The target is a bacterial cytoplasmic protein.

Target sequence: MPVGLLTLELHIPDAQSLKDKRQVLRSLKDRLRRDFNVAVAELEHHDTWQRSVVGVVTISNEEKHVNEVLQKVLGEADRILGSFLINQAVEII

Starting nanobody, numbered sequentially along the chain: QLQLVESGGGLVQAGGSMRLSCAASRNIADYNVGWHRQAPGKQRELVAKIYEDETYYADSVKGRFTISRDNTKNTVYLQMNSLKVEDTAVYYCAATEGLTFRTYWGQGTQVTVSS

Here is the predicted structure of the unmutated complex.
């Protein structure tokens, strides 16, 4: 029953090209799908393409396990994204 | 290999100012460089970042903190003014090389703001 949603808000400077922005998002999604039992999708991007929101979801029979998985995902995202990650939130549904 | 060393942390009274330095072992002009902080029991969060002349600040520090760089010294600075107890954390410098998804982290410097 419990479903967890992790939202990752990314900021990629305007000085970097649109191709560069797309590559950061692709690389993040690929890594998270590879390393964790989660579904990953882009939820939105801002009108300047410098901001994007990536959603990560997982489901388990225990809320504690959902939270543990998403905290591990967040820790990894923080390590590899560095300054691209500007905000995050976890929500149990 | 890129090495980053933070310095300038310490104890400061609320309302005070402090400047952090992040010295890089080689040229970082083409890196996305950011300051992050982690308070006990919390996730590490971005505070400020700089790429070329473009800067970004977390809402919690806008107007109080200023990030800058000196490429001749391979150093990035964080000027922290109007410090609050909530700013107490270990502050880390991070540099990401272009689009390689390679982020180098420093070991951190403690900032403690007392009331």
């Amino acid at each position: 029953m419990p479903v967890g949603l992790l939202t990752l808000e990314l900021h990629i400077p305007d000085a970097q090209s649109l191709k560069d922005k797309r590559q950061v998002l692709r690389s993040l999604k690929d890594r998270l799908r590879r390393d964790f039992n989660v579904a990953v999708a882009e939820l939105e991007h801002h009108d300047t393409w410098q901001r994007s929101v990536v959603g990560v979801v997982t489901i388990s029979n225990e809320e504690k396990h959902v939270n543990e998985v998403l905290q591990k995902v967040l820790g990894e995202a923080d390590r590899i994204l560095g300054s691209f990650l500007i905000n995050q939130a976890v929500e149990i549904i | 290999q890129l090495q980053l060393v933070e310095s300038g942390g310490g104890l400061v009274q609320a309302g005070g100012s402090m400047r952090l330095s992040c010295a890089a072992s080689r040229n970082i002009a083409d890196y996305n460089v950011g300051w992050h902080r982690q308070a006990p029991g919390k996730q590490r969060e971005l505070v400020a970042k700089i790429y070329e002349d473009e800067t970004y600040y977390a809402d919690s520090v806008k107007g109080r903190f200023t990030i800058s760089r000196d490429n001749t010294k391979n150093t990035v600075y964080l000027q922290m003014n109007s410090l609050k107890v909530e700013d107490t954390a270990v502050y880390y410098c991070a540099a990401t090389e272009g689009l390689t998804f390679r982020t180098y982290w420093g070991q951190g410097t403690q900032v403690t703001v007392s009331s």

All structures and binding effects described here are computed predictions, not experimental measurements.

The first variant is E54->T. In the starting design, which serves as the baseline, CDR2 residue E54 lies against target P13 and D14 and hydrogen-bonds to target Q50 and the backbone of D14 and A15. The variant ranks far lower. It has no reliable pose, perhaps because threonine is too short to make those bonds, even though it removes a negative charge beside target D14.

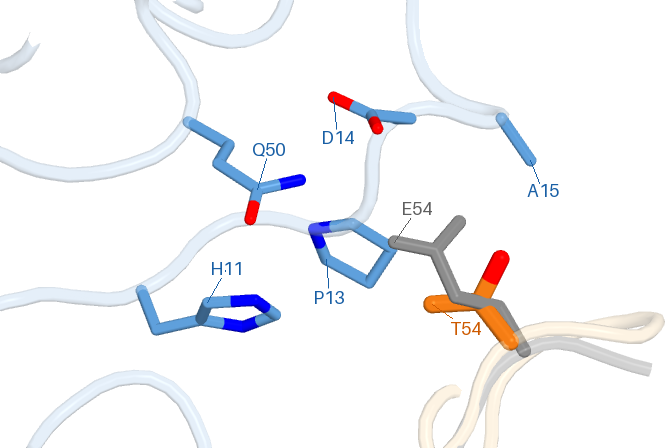
E54->T near target P13, D14, A15 and Q50, with the old side chain gray, the new one orange and the target blue. Throughout, dashed lines are the polar contacts of just the one model drawn; the description keeps to bonds found in a majority of the models.

F101->Q replaces a CDR3 ring that rests on the target's helical residues V24, S27, L28, R31, I80 and L81. This is predicted to diminish binding sharply. No clear placement emerges, and a polar amide is probably a poor match for this largely hydrophobic patch.

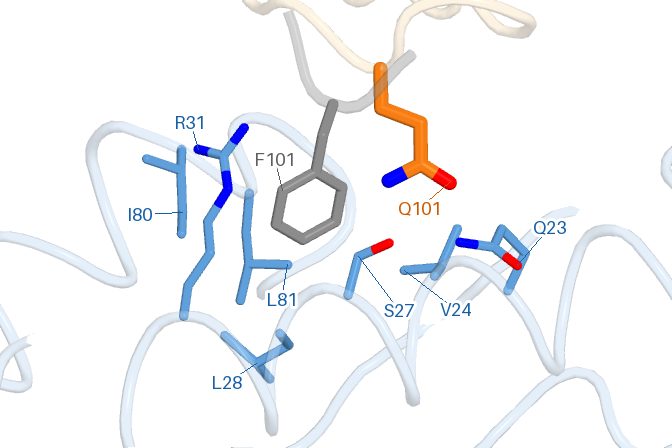
F101->Q among target V24, L28, I80 and L81.

N32->Y + K49->V + L99->P alters all three CDRs. N32 touches target P13 and F84 and hydrogen-bonds to Q16, K49 hydrogen-bonds to target H11 and the backbone of H11 and S83, and L99 touches target D20. The variant ranks higher and becomes the baseline. In a shifted pose, Y32 hydrogen-bonds to target H11 and covers P13, S83 and F84, V49 touches only target S83, and P99 has no stable partner. The broader aromatic contact may outweigh the lost lysine bonds, but no mutation is isolated.

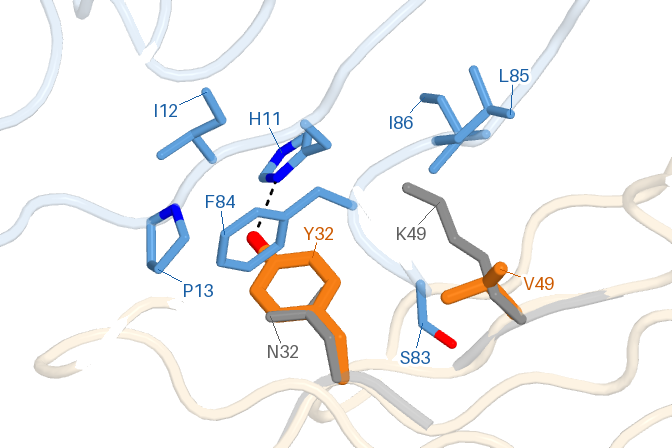
N32->Y + K49->V beside target H11, P13, S83 and F84.

A94->H enlarges a CDR3 residue whose backbone hydrogen-bonds to target S83. It ranks much worse, with no dependable pose. A backbone this close to the target may leave no room for a ring.

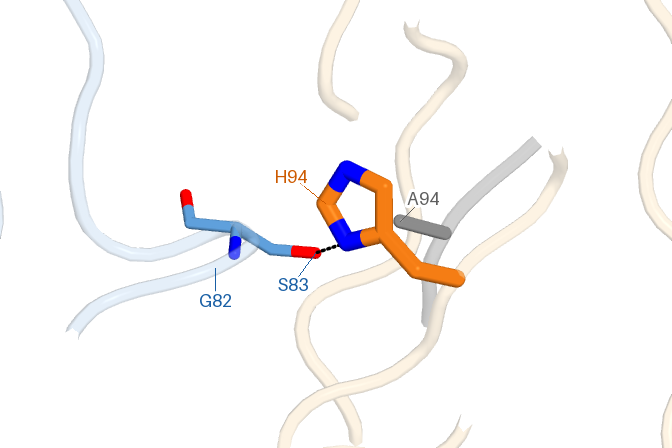
A94->H next to target G82 and S83.

Next is G34->Y + G98->S + T103->A. The G34 backbone in CDR1 hydrogen-bonds to target S83, while in CDR3, G98 grazes target P13 and F84 and T103 meets target G82. Predicted binding diminishes greatly, and the pose is uncertain. Crowding by Y34 is plausible, though the other mutations may contribute.

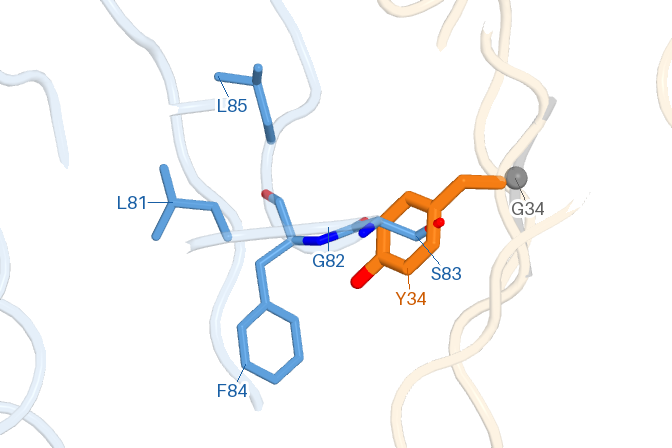
G34->Y near target G82, S83 and F84.

G34->Q + G98->M + T103->Y enlarges the same three residues, which face target P13, G82, S83 and F84. The result ranks far below the baseline and cannot be placed reliably. The added bulk may prevent a close approach to that surface.

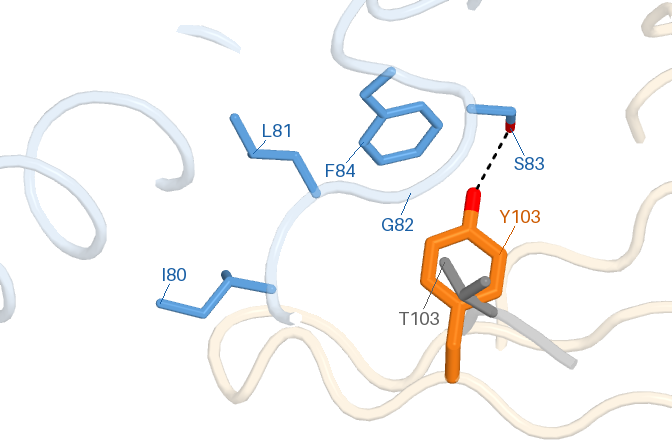
T103->Y beside target I80, L81 and G82.

V49->K + G98->S restores lysine where valine touches target S83, and replaces the glycine that skims target P13 and F84. The pair is predicted to boost binding strongly and is carried forward. The pose shifts again: K49 regains its hydrogen bonds to target H11 and the backbone of H11 and S83, while Y32 trades target H11 and S83 for I12. S98 makes no lasting contact, so lysine's long reach and hydrogen-bond donation are the likelier explanation, although it is not tested alone.

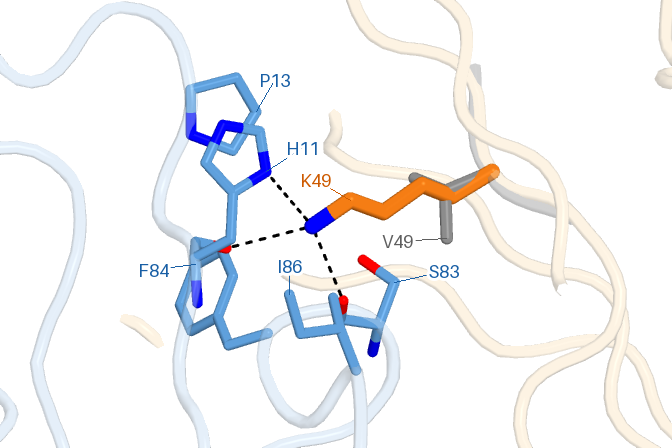
V49->K near target H11 and S83.

In Y32->M + Y56->W, the CDR1 tyrosine being replaced sits on target I12, P13 and F84, and the CDR2 tyrosine on target I86. This variant ranks much lower. M32 loses target I12 and picks up S83, W56 adds target H11, and framework W105 loses its packing against target R79. The new contacts apparently do not make up for the fit of one or both tyrosines.

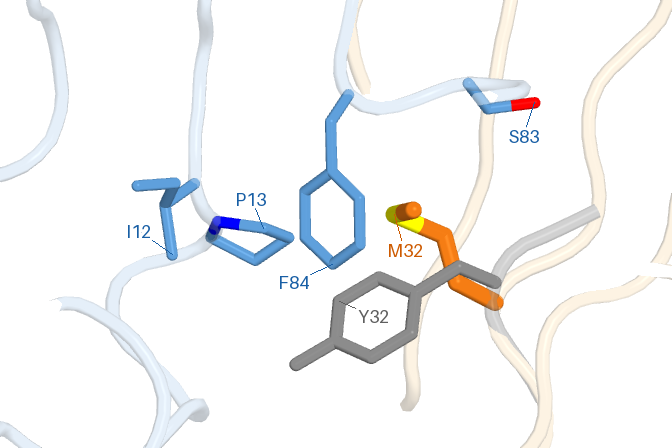
Y32->M with target I12, P13, S83 and F84.

Y32->N + S98->G + T100->S removes the ring from target I12, P13 and F84 and changes two CDR3 residues that lack stable contacts. The ranking is far worse. N32 keeps target P13 and F84 but loses I12, G98 brushes target F84, and S100 stays unengaged. Losing the ring is a likely cost, despite F101 gaining contact with target I80 and L81.

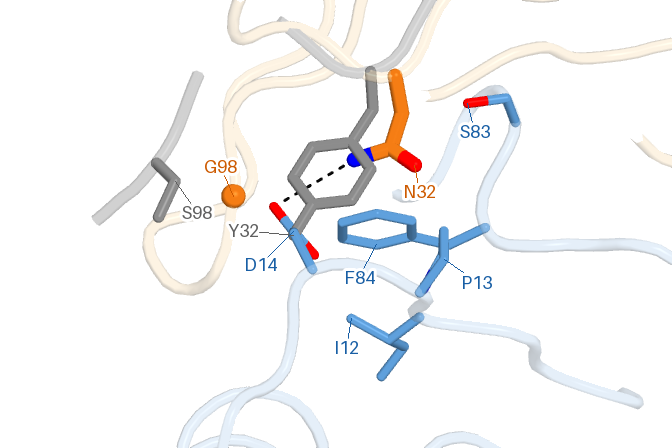
Y32->N + S98->G near target I12, P13 and F84.

E54->Y puts a ring in place of a glutamate that now touches only target P13. Binding is predicted to diminish steeply, and no pose is well defined. That lone contact does not explain so large an effect.

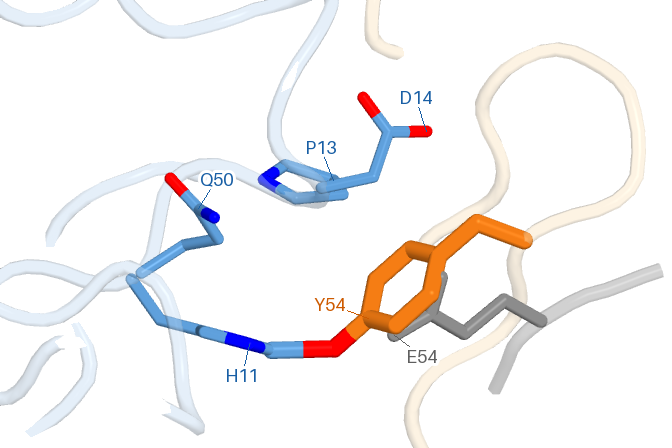
E54->Y beside target P13, D14 and Q50.

Y32->W + E54->I + T96->L changes neighbors at the interface: Y32 lies on target I12, P13 and F84, E54 on target P13, and CDR3 residue T96 on target F84. It ranks far lower, without a trustworthy pose. Losing E54 could be enough, given the single mutations there, and the larger W32 and L96 may also compete for space.

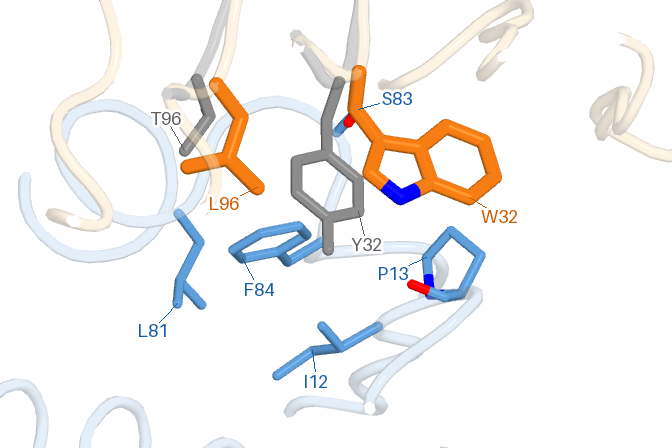
Y32->W + T96->L around target I12, P13 and F84.

Y32->F + G34->I + Y56->M strips the hydroxyl from the ring on target I12, P13 and F84, adds a branched side chain where glycine just reaches target S83, and replaces the ring on target I86. A much worse ranking follows, and the binding mode is unresolved. Bulk at binder position 34 is again a suspect, though not an isolated one.

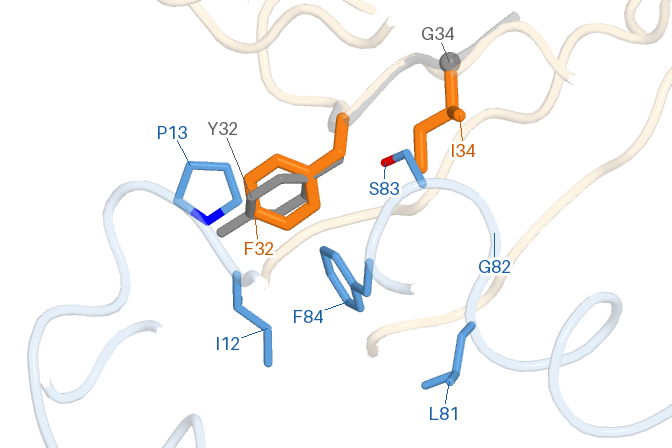
Y32->F + G34->I near target I12, P13, S83 and F84.

Y32->N + P99->L returns two positions to their starting residues. Y32 covers target I12, P13 and F84, whereas P99 has no persistent contact. The reversion ranks far below the baseline and yields no convincing complex. The missing ring may be responsible, or proline may help hold CDR3 in shape.

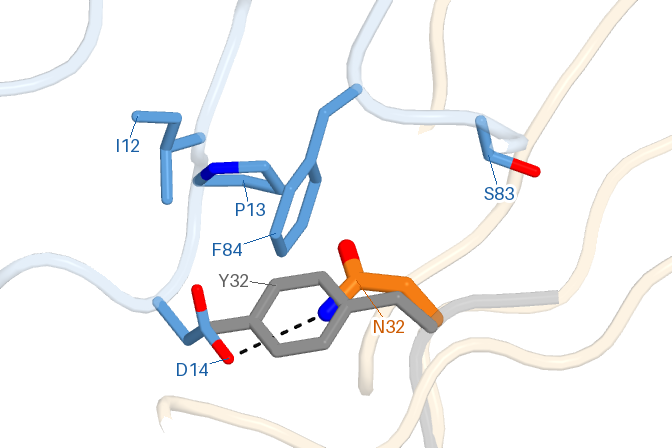
Y32->N beside target I12, P13 and F84.

Y51->H + Y56->F + T103->K alters the CDR2 tyrosines on target D14 and I86, respectively, and a threonine that now hydrogen-bonds to the backbone of target I80. Together they are predicted to diminish binding greatly. With no reliable pose, the cause is open, but a long lysine seems unlikely to reproduce threonine's short-range bond.

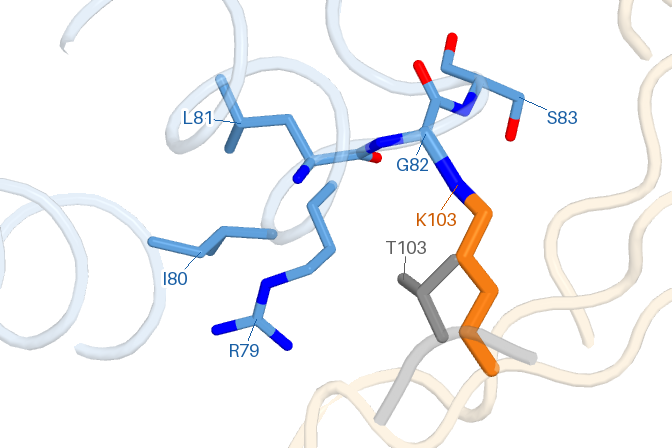
T103->K near target R79, I80 and G82.

Y56->W on its own enlarges the ring resting on target I86. It ranks much worse, leaving the binder's placement in doubt. The indole may be too large for this site, which could also account for the result of Y32->M + Y56->W.

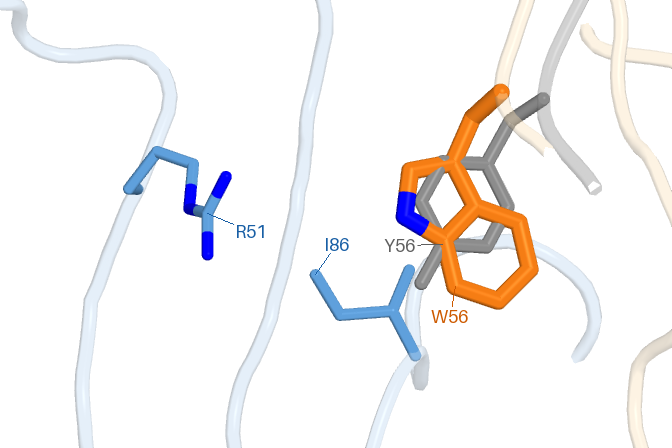
Y56->W beside target R51 and I86.

Y51->H + Y56->R replaces the tyrosines on target D14 and I86 with a smaller ring and a positive charge. The pair ranks far lower and has no settled pose. Arginine may be ill suited to hydrophobic target I86 and nearby target R51, but the binder's H51 could also be at fault.

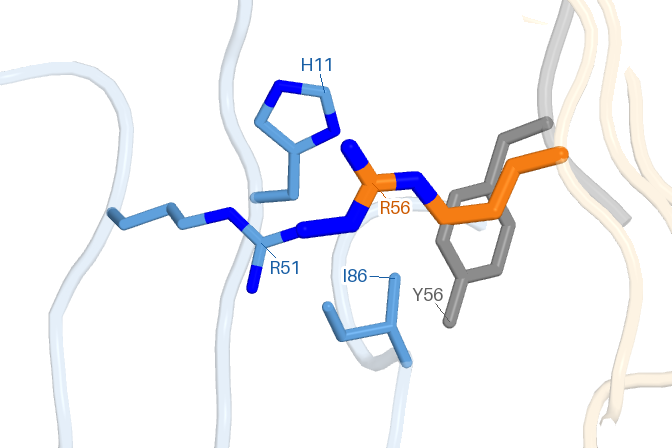
Y56->R with target H11, R51 and I86.

S98->L puts a hydrophobic side chain in CDR3 where serine has no regular contact with the target. The mutation is predicted to boost binding and joins the baseline. L98 reaches target D20 and F84, and F101 gains contact with target S27, I80 and L81. Leucine probably fills open space beside target F84 and helps seat the loop against the helices.

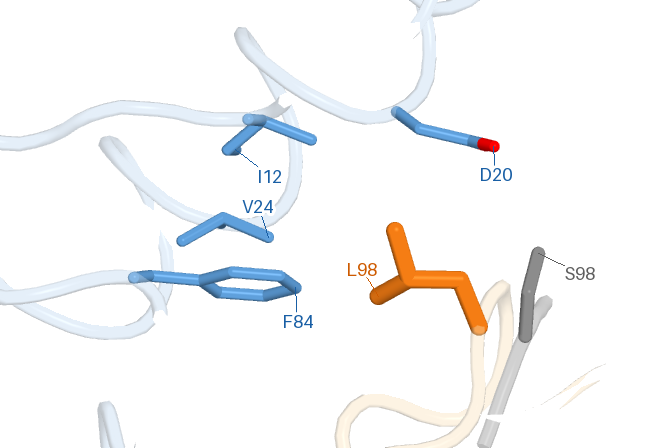
S98->L among target I12, D20, V24 and F84.

Y56->F removes only the hydroxyl from the ring on target I86. The ranking is essentially unchanged, so the baseline keeps Y56. F56 still lies on target I86, suggesting that the ring matters more than its hydroxyl. This also points to the other two mutations in Y51->H + Y56->F + T103->K, although that variant has a different baseline.

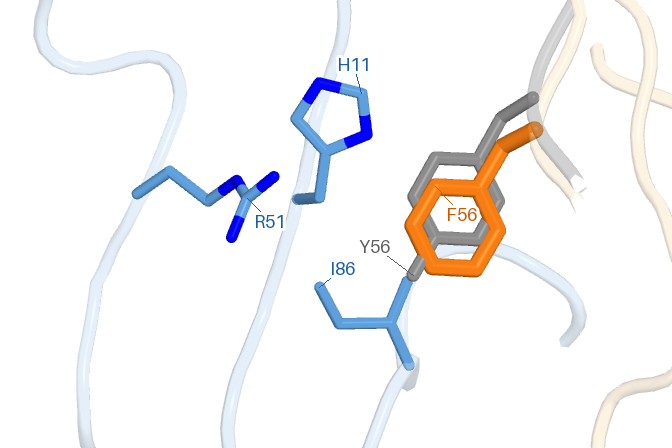
Y56->F near target H11, R51 and I86.

K49->Y + Y51->K + T103->F replaces the lysine bonded to target H11 and S83, the tyrosine on target D14 and the threonine bonded to the backbone of target I80. Predicted binding diminishes sharply, and no credible pose is found. Bulky rings probably cannot preserve the bonds to the target backbone, though the three effects are not separated.

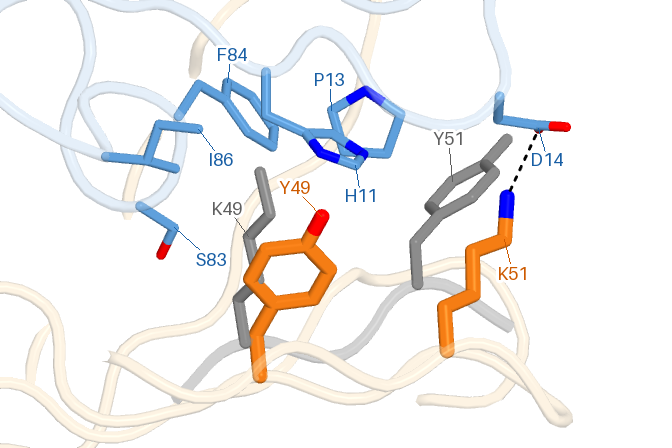
K49->Y + Y51->K near target H11, D14 and S83.

The best design overall differs from the start by N32->Y + G98->L + L99->P. It ranks far higher than the starting nanobody, and its interface is predicted with confidence.

Final sequence: QLQLVESGGGLVQAGGSMRLSCAASRNIADYYVGWHRQAPGKQRELVAKIYEDETYYADSVKGRFTISRDNTKNTVYLQMNSLKVEDTAVYYCAATELPTFRTYWGQGTQVTVSS

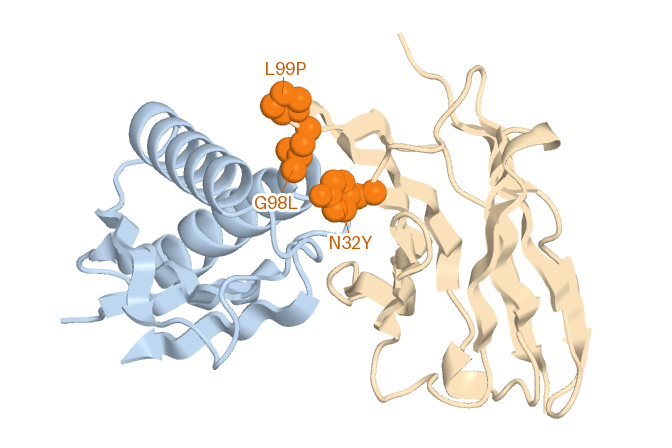
The final complex, with the target pale blue, the binder pale orange and the side chains that differ from the start as orange spheres.

Against this target, the predictions favor nonpolar cover over its loops and neighboring helices. That means tyrosine at binder position 32 on target I12, P13 and F84, leucine at 98 on target D20 and F84, and phenylalanine at 101 on target V24, S27, I80, L81 and F84. Binder position 56 takes tyrosine or phenylalanine against target I86. The binder's P99 makes a backbone hydrogen bond to target Q23 in the final model, but its separate contribution is untested.

Around this packing, the favored design keeps polar anchors: K49 bonded to target H11 and S83, and T103 to the backbone of target I80. It also retains E54 and Y51 beside target P13 and D14. The framework takes part through residues that no variant changes, including Q43 bonded to target Q71, R44 in a salt bridge with target D78, and W105 bonded to the backbone of target R79.

On the binder, the predictions most clearly disfavor glutamine at 101, threonine or tyrosine at 54, histidine at 94 and tryptophan at 56. They also argue against enlarging G34 or replacing Y32, Y51 or T103, though that evidence comes only from combined mutations.